The target was a bacterial peptide-methionine (S)-S-oxide reductase.

Target sequence: MKLEKIGFGGGCHWCTEAVFQYLNGVDKVEQGYISTSSKPELFYEAVIVHFDPKIISQKTLIRIHLSTHKSSSDHSMRYKYLSAVYSFEQDQHAEAESILSNLSEQDKKFITRVYKFGDFKASREEIRNYYATDPKRPFCRSYIQPKLEFLDKKFSKYLKNNPKG

Starting minibinder: MSRRLRRRLLRRLHRRLRRRLLRRFRRRLRRRGGFTKYSEEEKEEMLDFVMYSYQDMNGMEVDELTEDDLDYIYEVFAEMVLPKR

Backbone model:
């Protein structure tokens, strides 16, 4: 079995971590900060998602990301929350750009762009798996739970704990 | 006002509000009897994180936050910095 990697940014990485950890076919989510290859010194909140493409596709992961963060909003906080897909391979990069282009034509204009991965800094250990450790905390109830409920409604067949599979 | 100048202004306002809120929240947190294990710098970073997360999720800029928004931010911040009862 060969896992692939893809990075995502655009909102709080506690929220992003929880979203992708909820999905079937996602083996590991690394919470931290990612830079782009063009500006490797500038880091943004992000995650690296390790997934099995036989179970969940890159397209589905991108659709979920676009649906679970403010992907159309160019607000002033983008210097911390770059709205991004981070590619690790040339073919992955080209495919991700095609996916974003096609989805923008069908729905709405996304500010999300594909960037080549630069570097990664892991979060402090104490804040990793924030939702999984205690989902009853106010942050989890206020910010994370609504995103998971959205996934339950709109992406139910891709969820790790779906009884129907 | 240019978009670049407005964004610089909003970041400055964010830092001022964060500083004011931390002083206000510290006063409230003392009354709740909690000594926290976090340094003042760590508390500042944590409040910054909650403020930005709230704004991003609600599509708001810092100059749009109301007192009700700040009360919500306080609740989340307090749960992060206080020990579990």

None of these binders was made or assayed; all structures and outcomes were computed.

## Candidate 1: E42Q

The short version for E42Q: likely no change in predicted binding. In binder helix 2, Glu42 had only grazed target Arg124, whereas the neutral glutamine rested against it. The closer contact brought no clear benefit, and the starting design remained the incumbent.

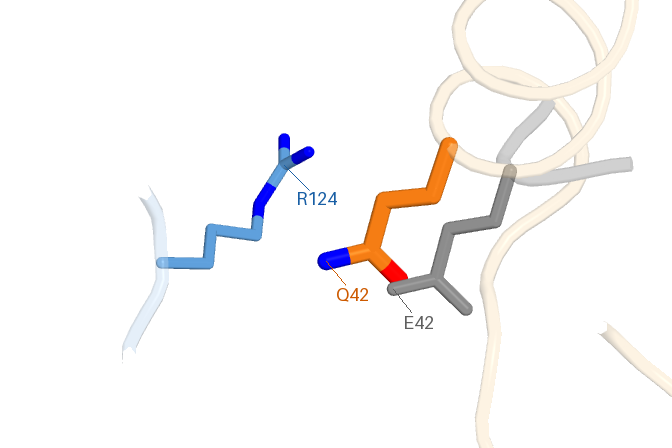
E42Q beside target Arg124, with the old side chain in gray, the new one in orange and the target in blue. Throughout, dashed lines are the polar contacts of just the one model drawn; a bond that most other predictions lack is treated as absent in the text.

## Candidate 2: S53F and M80L

In predicted binding, the S53F/M80L variant fell far below the incumbent. Binder Ser53 (helix 2) had sat against target Cys12 and Phe139, and binder Met80 (helix 3) against target Trp14. The variant could not be placed reliably. A phenyl ring may have been too bulky for the serine's space, but neither mutation was tried alone.

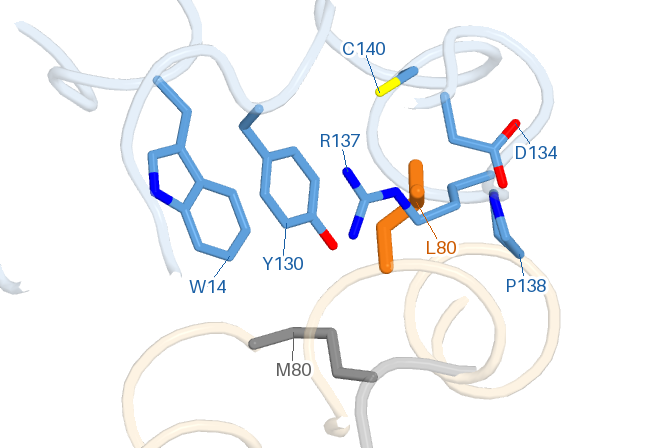
M80L overlaid on the earlier pose, near target Trp14, Tyr130 and Pro138.

## Candidate 3: L10E and G59A

The verdict on L10E with G59A: predicted to destabilize binding. Binder Leu10 (helix 1) and Gly59 (a loop) had only brushed target Ser76 and Lys70, respectively. These faint contacts did not explain the loss, and the variant's pose was uncertain.

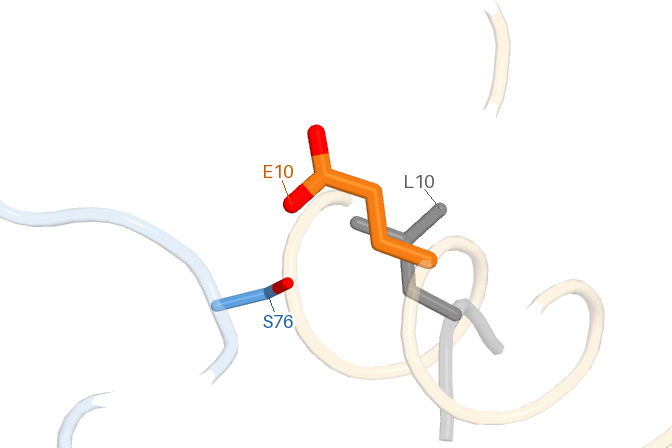
L10E beside target Ser76.

## Candidate 4: R11K and V76Y

After R11K and V76Y, the binder was predicted to hold the target far more loosely than the incumbent did. Its Arg11 (helix 1) had leaned on target Tyr79, and its Val76 (helix 3) on target Phe139. No dependable pose emerged. Crowding by the much larger tyrosine was plausible, though the shorter lysine could also have contributed.

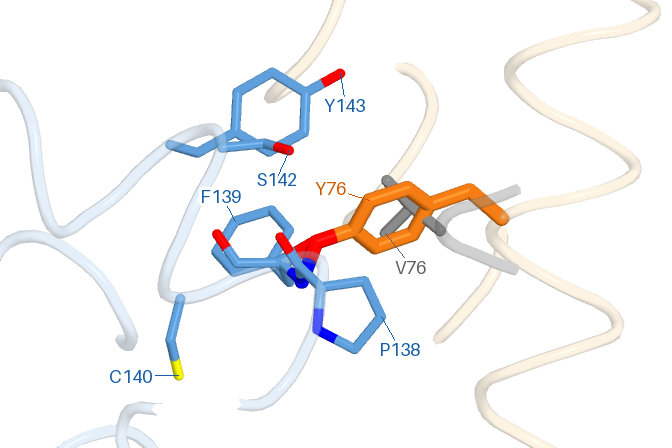
V76Y near target Pro138, Phe139 and Tyr143.

## Candidate 5: L10T and Y54I

With L10T and Y54I, affinity was expected to fall. Binder Leu10 had scarcely reached target Ser76, while binder Tyr54 (helix 2) had packed against target Tyr143. Losing that aromatic pairing seemed the likelier cause, although the new contacts could not be established.

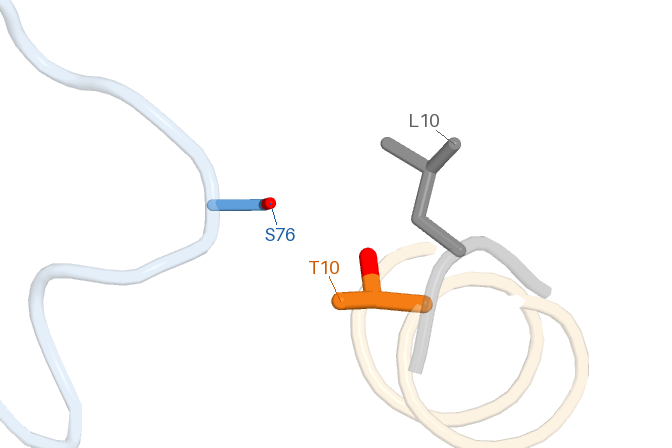
L10T overlaid on the earlier pose, beside target Ser76.

## Candidate 6: L10V and Y52T

The short version for L10V with Y52T: predicted binding was about unchanged. Binder Val10 settled against target Ser76. In helix 2, Tyr52 had contacted target Met77, Lys80 and Tyr81 and hydrogen-bonded to Tyr79. The smaller threonine both touched and hydrogen-bonded to target Lys80 and Tyr81, perhaps offsetting the missing ring. Neither mutation was kept.

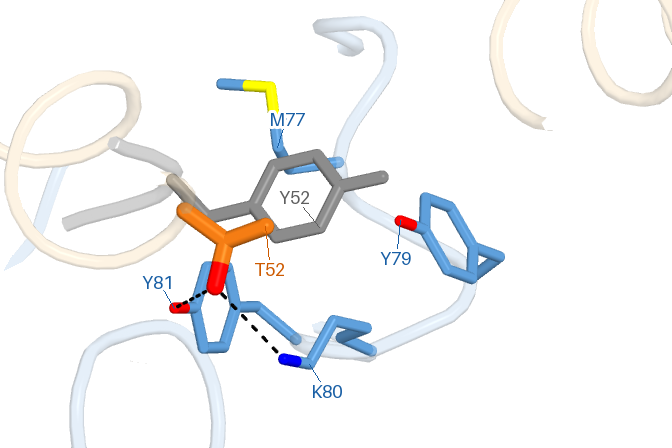
Y52T among target Met77, Tyr79, Lys80 and Tyr81.

## Candidate 7: Y54K and E61R

The Y54K/E61R variant's modelled binding underperformed the incumbent's by a wide margin. The mutations removed the ring that met target Tyr143 and the loop glutamate that hydrogen-bonded to target Ser76. Long, positive side chains may have suited either site poorly, but there was no trustworthy pose to inspect.

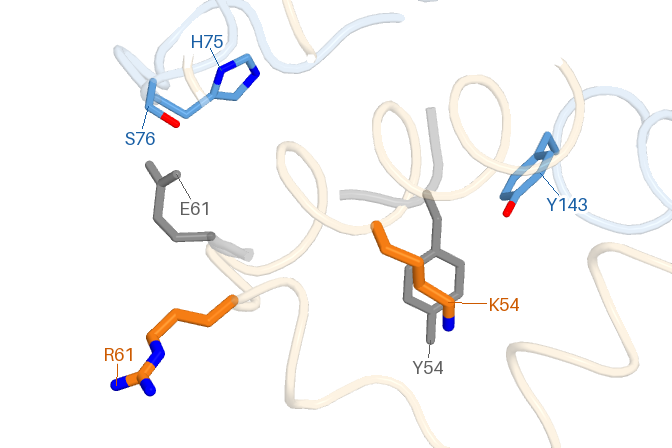
E61R and Y54K overlaid on the earlier pose, with target His75, Ser76 and Tyr143.

## Candidate 8: M80V

The verdict on M80V: neutral for computed binding. Valine retained methionine's contact with target Trp14, suggesting that a smaller hydrophobic group sufficed here. Among other shifts, binder Met57 reached target Lys147, while binder Glu79 left target Pro138. The incumbent stayed.

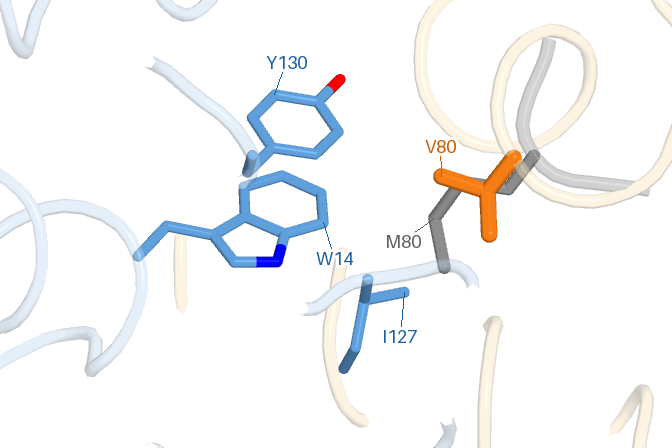
M80V with the old binder overlaid on the new pose, near target Trp14, Ile127 and Tyr130.

## Candidate 9: L10F and F49K

After L10F and F49K, the binder was predicted to grip far more tightly, and it became the incumbent. In helix 2, Phe49 had lain against target Cys12, His13, Trp14 and Glu45. Lysine kept the packing with Cys12 and Trp14 while adding a hydrogen bond to His13 and a salt bridge to Glu45. Its hydrocarbon stem and charged tip probably matched this partly polar site better than a ring could.

Binder Phe10 also met target Ser76, so credit could not be divided from this candidate alone. Elsewhere, binder Val50 and Ser53 gained contact with target Tyr143, and binder Glu79 paired with target Arg141.

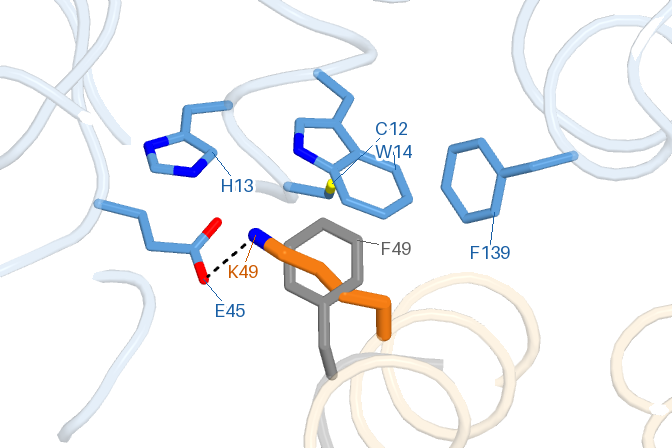
F49K among target Cys12, His13, Trp14 and Glu45.

## Candidate 10: K49H and M80L

With K49H and M80L, affinity was expected to drop below the new incumbent's. Histidine hydrogen-bonded to target Glu45 but lost the salt bridge and the bond to target His13, as might be expected of a shorter, mostly neutral side chain. Binder Leu80 kept target Trp14 but missed Pro138 and Phe139, which methionine reached in the incumbent. Either loss could have mattered.

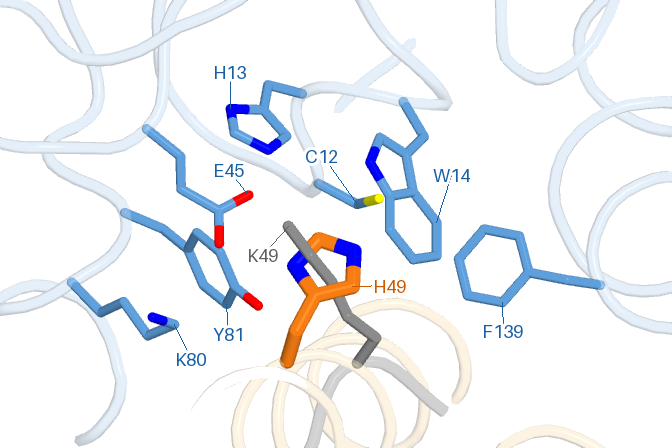
K49H near target His13, Trp14 and Glu45.

## Candidate 11: F35R and Y72M

The short version for F35R with Y72M: better predicted binding, and both were carried forward. Binder loop position 35 had no lasting target contact before or after. In helix 3, Met72 gave up tyrosine's hydrogen bond to target Ser142 and its packing with Tyr143. Meanwhile, binder Tyr52 gained a hydrogen bond to the backbone of target Gly10 and contact with Gly11. The mutated residues' own contacts did not explain the gain, which may have been indirect.

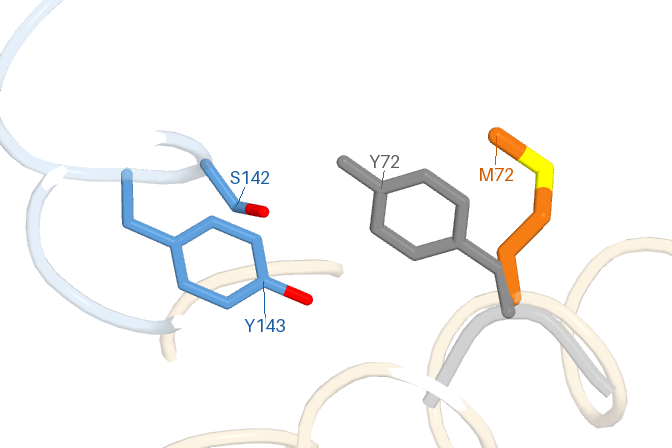
Y72M beside target Ser142 and Tyr143.

## Candidate 12: R11L and I73V

The R11L/I73V variant's predicted binding paralleled the incumbent's, and it was not adopted. Leucine lay against target Tyr79 as arginine had, suggesting that this contact needed no charge. Binder position 73, in helix 3, made no consistent target contact with either side chain.

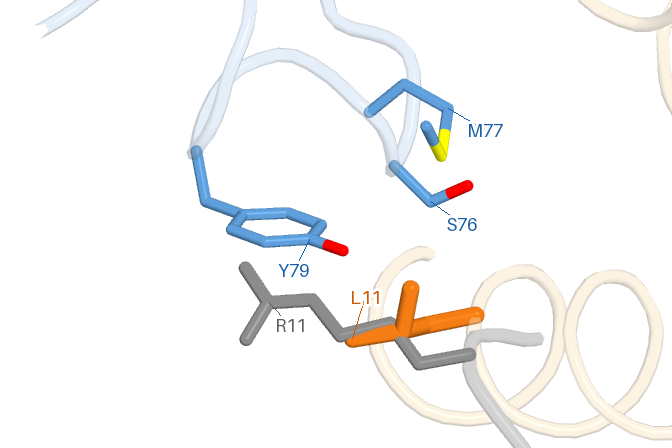
R11L near target Ser76, Met77 and Tyr79.

## Candidate 13: Y52D and E61R

The verdict on Y52D with E61R: neutral for modelled binding, leaving the incumbent in place. Binder Asp52 still touched target Met77 and Tyr81 but lacked tyrosine's hydrogen bonds to Gly10, His75 and Arg78. Binder Arg61 lost glutamate's contacts with target His75 and Ser76. Why these losses cost so little was unclear. The tolerance of E61R pointed toward Y54K as the problem in candidate 7, although the backgrounds differed.

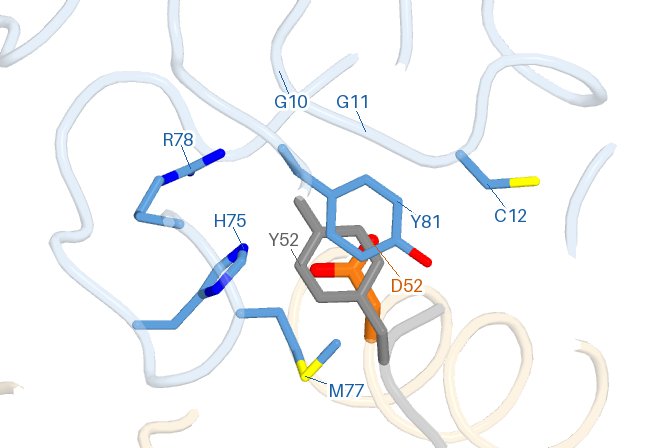
Y52D among target Gly10, His75, Met77, Arg78 and Tyr81.

## Candidate 14: F10W and V50I

After F10W and V50I, the binder was predicted to hold on about as tightly as the incumbent, which stayed. Its Trp10 still met target Ser76, and its Ile50 (helix 2) kept valine's contacts with target Phe139 and Tyr143. The larger side chains found no new partners.

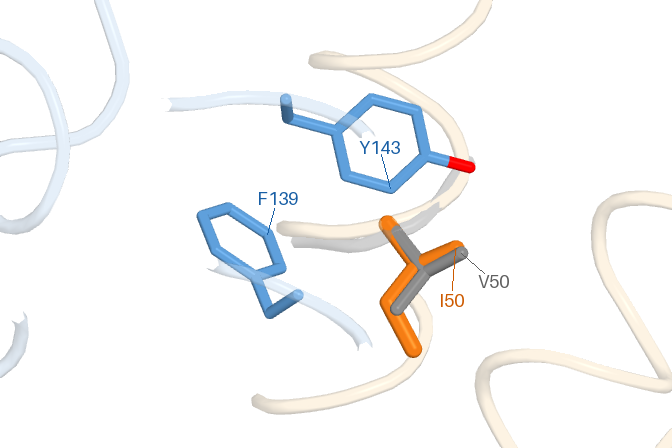
V50I beside target Phe139 and Tyr143.

## Candidate 15: K49W and M57W

With K49W and M57W, affinity was expected to fall sharply. Binder Trp49 reached target Tyr81 and Ile127 and hydrogen-bonded to Glu45, but forfeited the salt bridge and the bond to His13. Binder Trp57 (helix 2) added target Pro146 to methionine's contact with Tyr143. Broader packing apparently could not make up for the lost charge, the added bulk, or both.

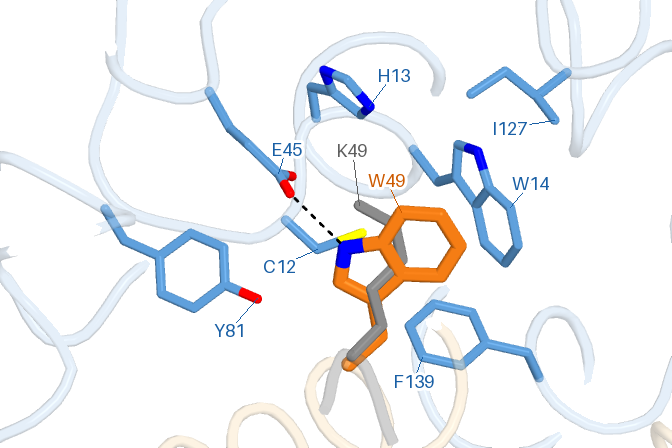
K49W among target His13, Trp14, Glu45, Tyr81 and Ile127.

## Candidate 16: F10L

The short version for F10L: far better predicted binding, and a new incumbent. The restored leucine rested on target Ser76, as phenylalanine had. Binder Arg11 gained a hydrogen bond to that serine's backbone, binder Asp56 met target His69, and the backbone of binder Met60 bonded to target His75. The smaller side chain may have let the binder settle more closely. This reversal also suggested that F49K had driven the gain in candidate 9.

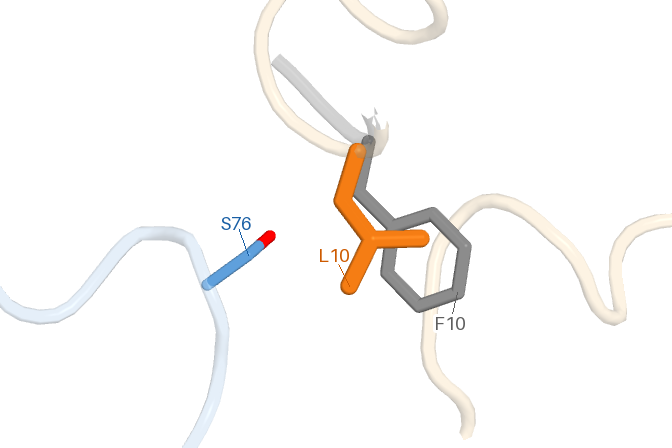
F10L beside target Ser76.

## Final design

Candidate 16 was the best overall. It differed from the start by F35R, F49K and Y72M, and was predicted to bind far better, with a confidently modelled interface.

Final sequence: MSRRLRRRLLRRLHRRLRRRLLRRFRRRLRRRGGRTKYSEEEKEEMLDKVMYSYQDMNGMEVDELTEDDLDMIYEVFAEMVLPKR

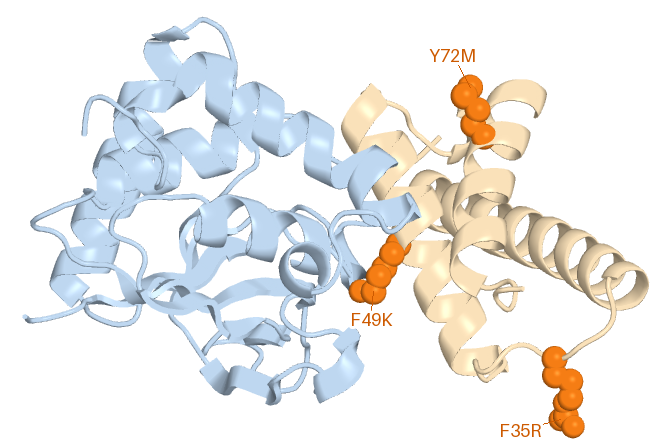
The final complex, with the target in pale blue, the binder in pale orange and side chains that differ from the start as orange spheres.

## What the predictions favored

Binder helix 2 carried most of the interface. The predictions favored lysine at position 49, lying along target Cys12 and Trp14 while engaging His13 and Glu45. They also favored keeping a small residue at 53, tyrosine at 54 and methionine at 57, with valine or isoleucine at 50, around target Phe139 and Tyr143. Outside that helix, leucine was preferred to phenylalanine at binder position 10, and Arg35 and Met72 helped as a pair. Binder positions 11, 42, 52, 61 and 80 tolerated some substitutions.

The predictions argued against rings at binder position 49, bulky aromatics at 53, 57 or 76, and removing the ring at 54, though each of these warnings rested on paired mutations.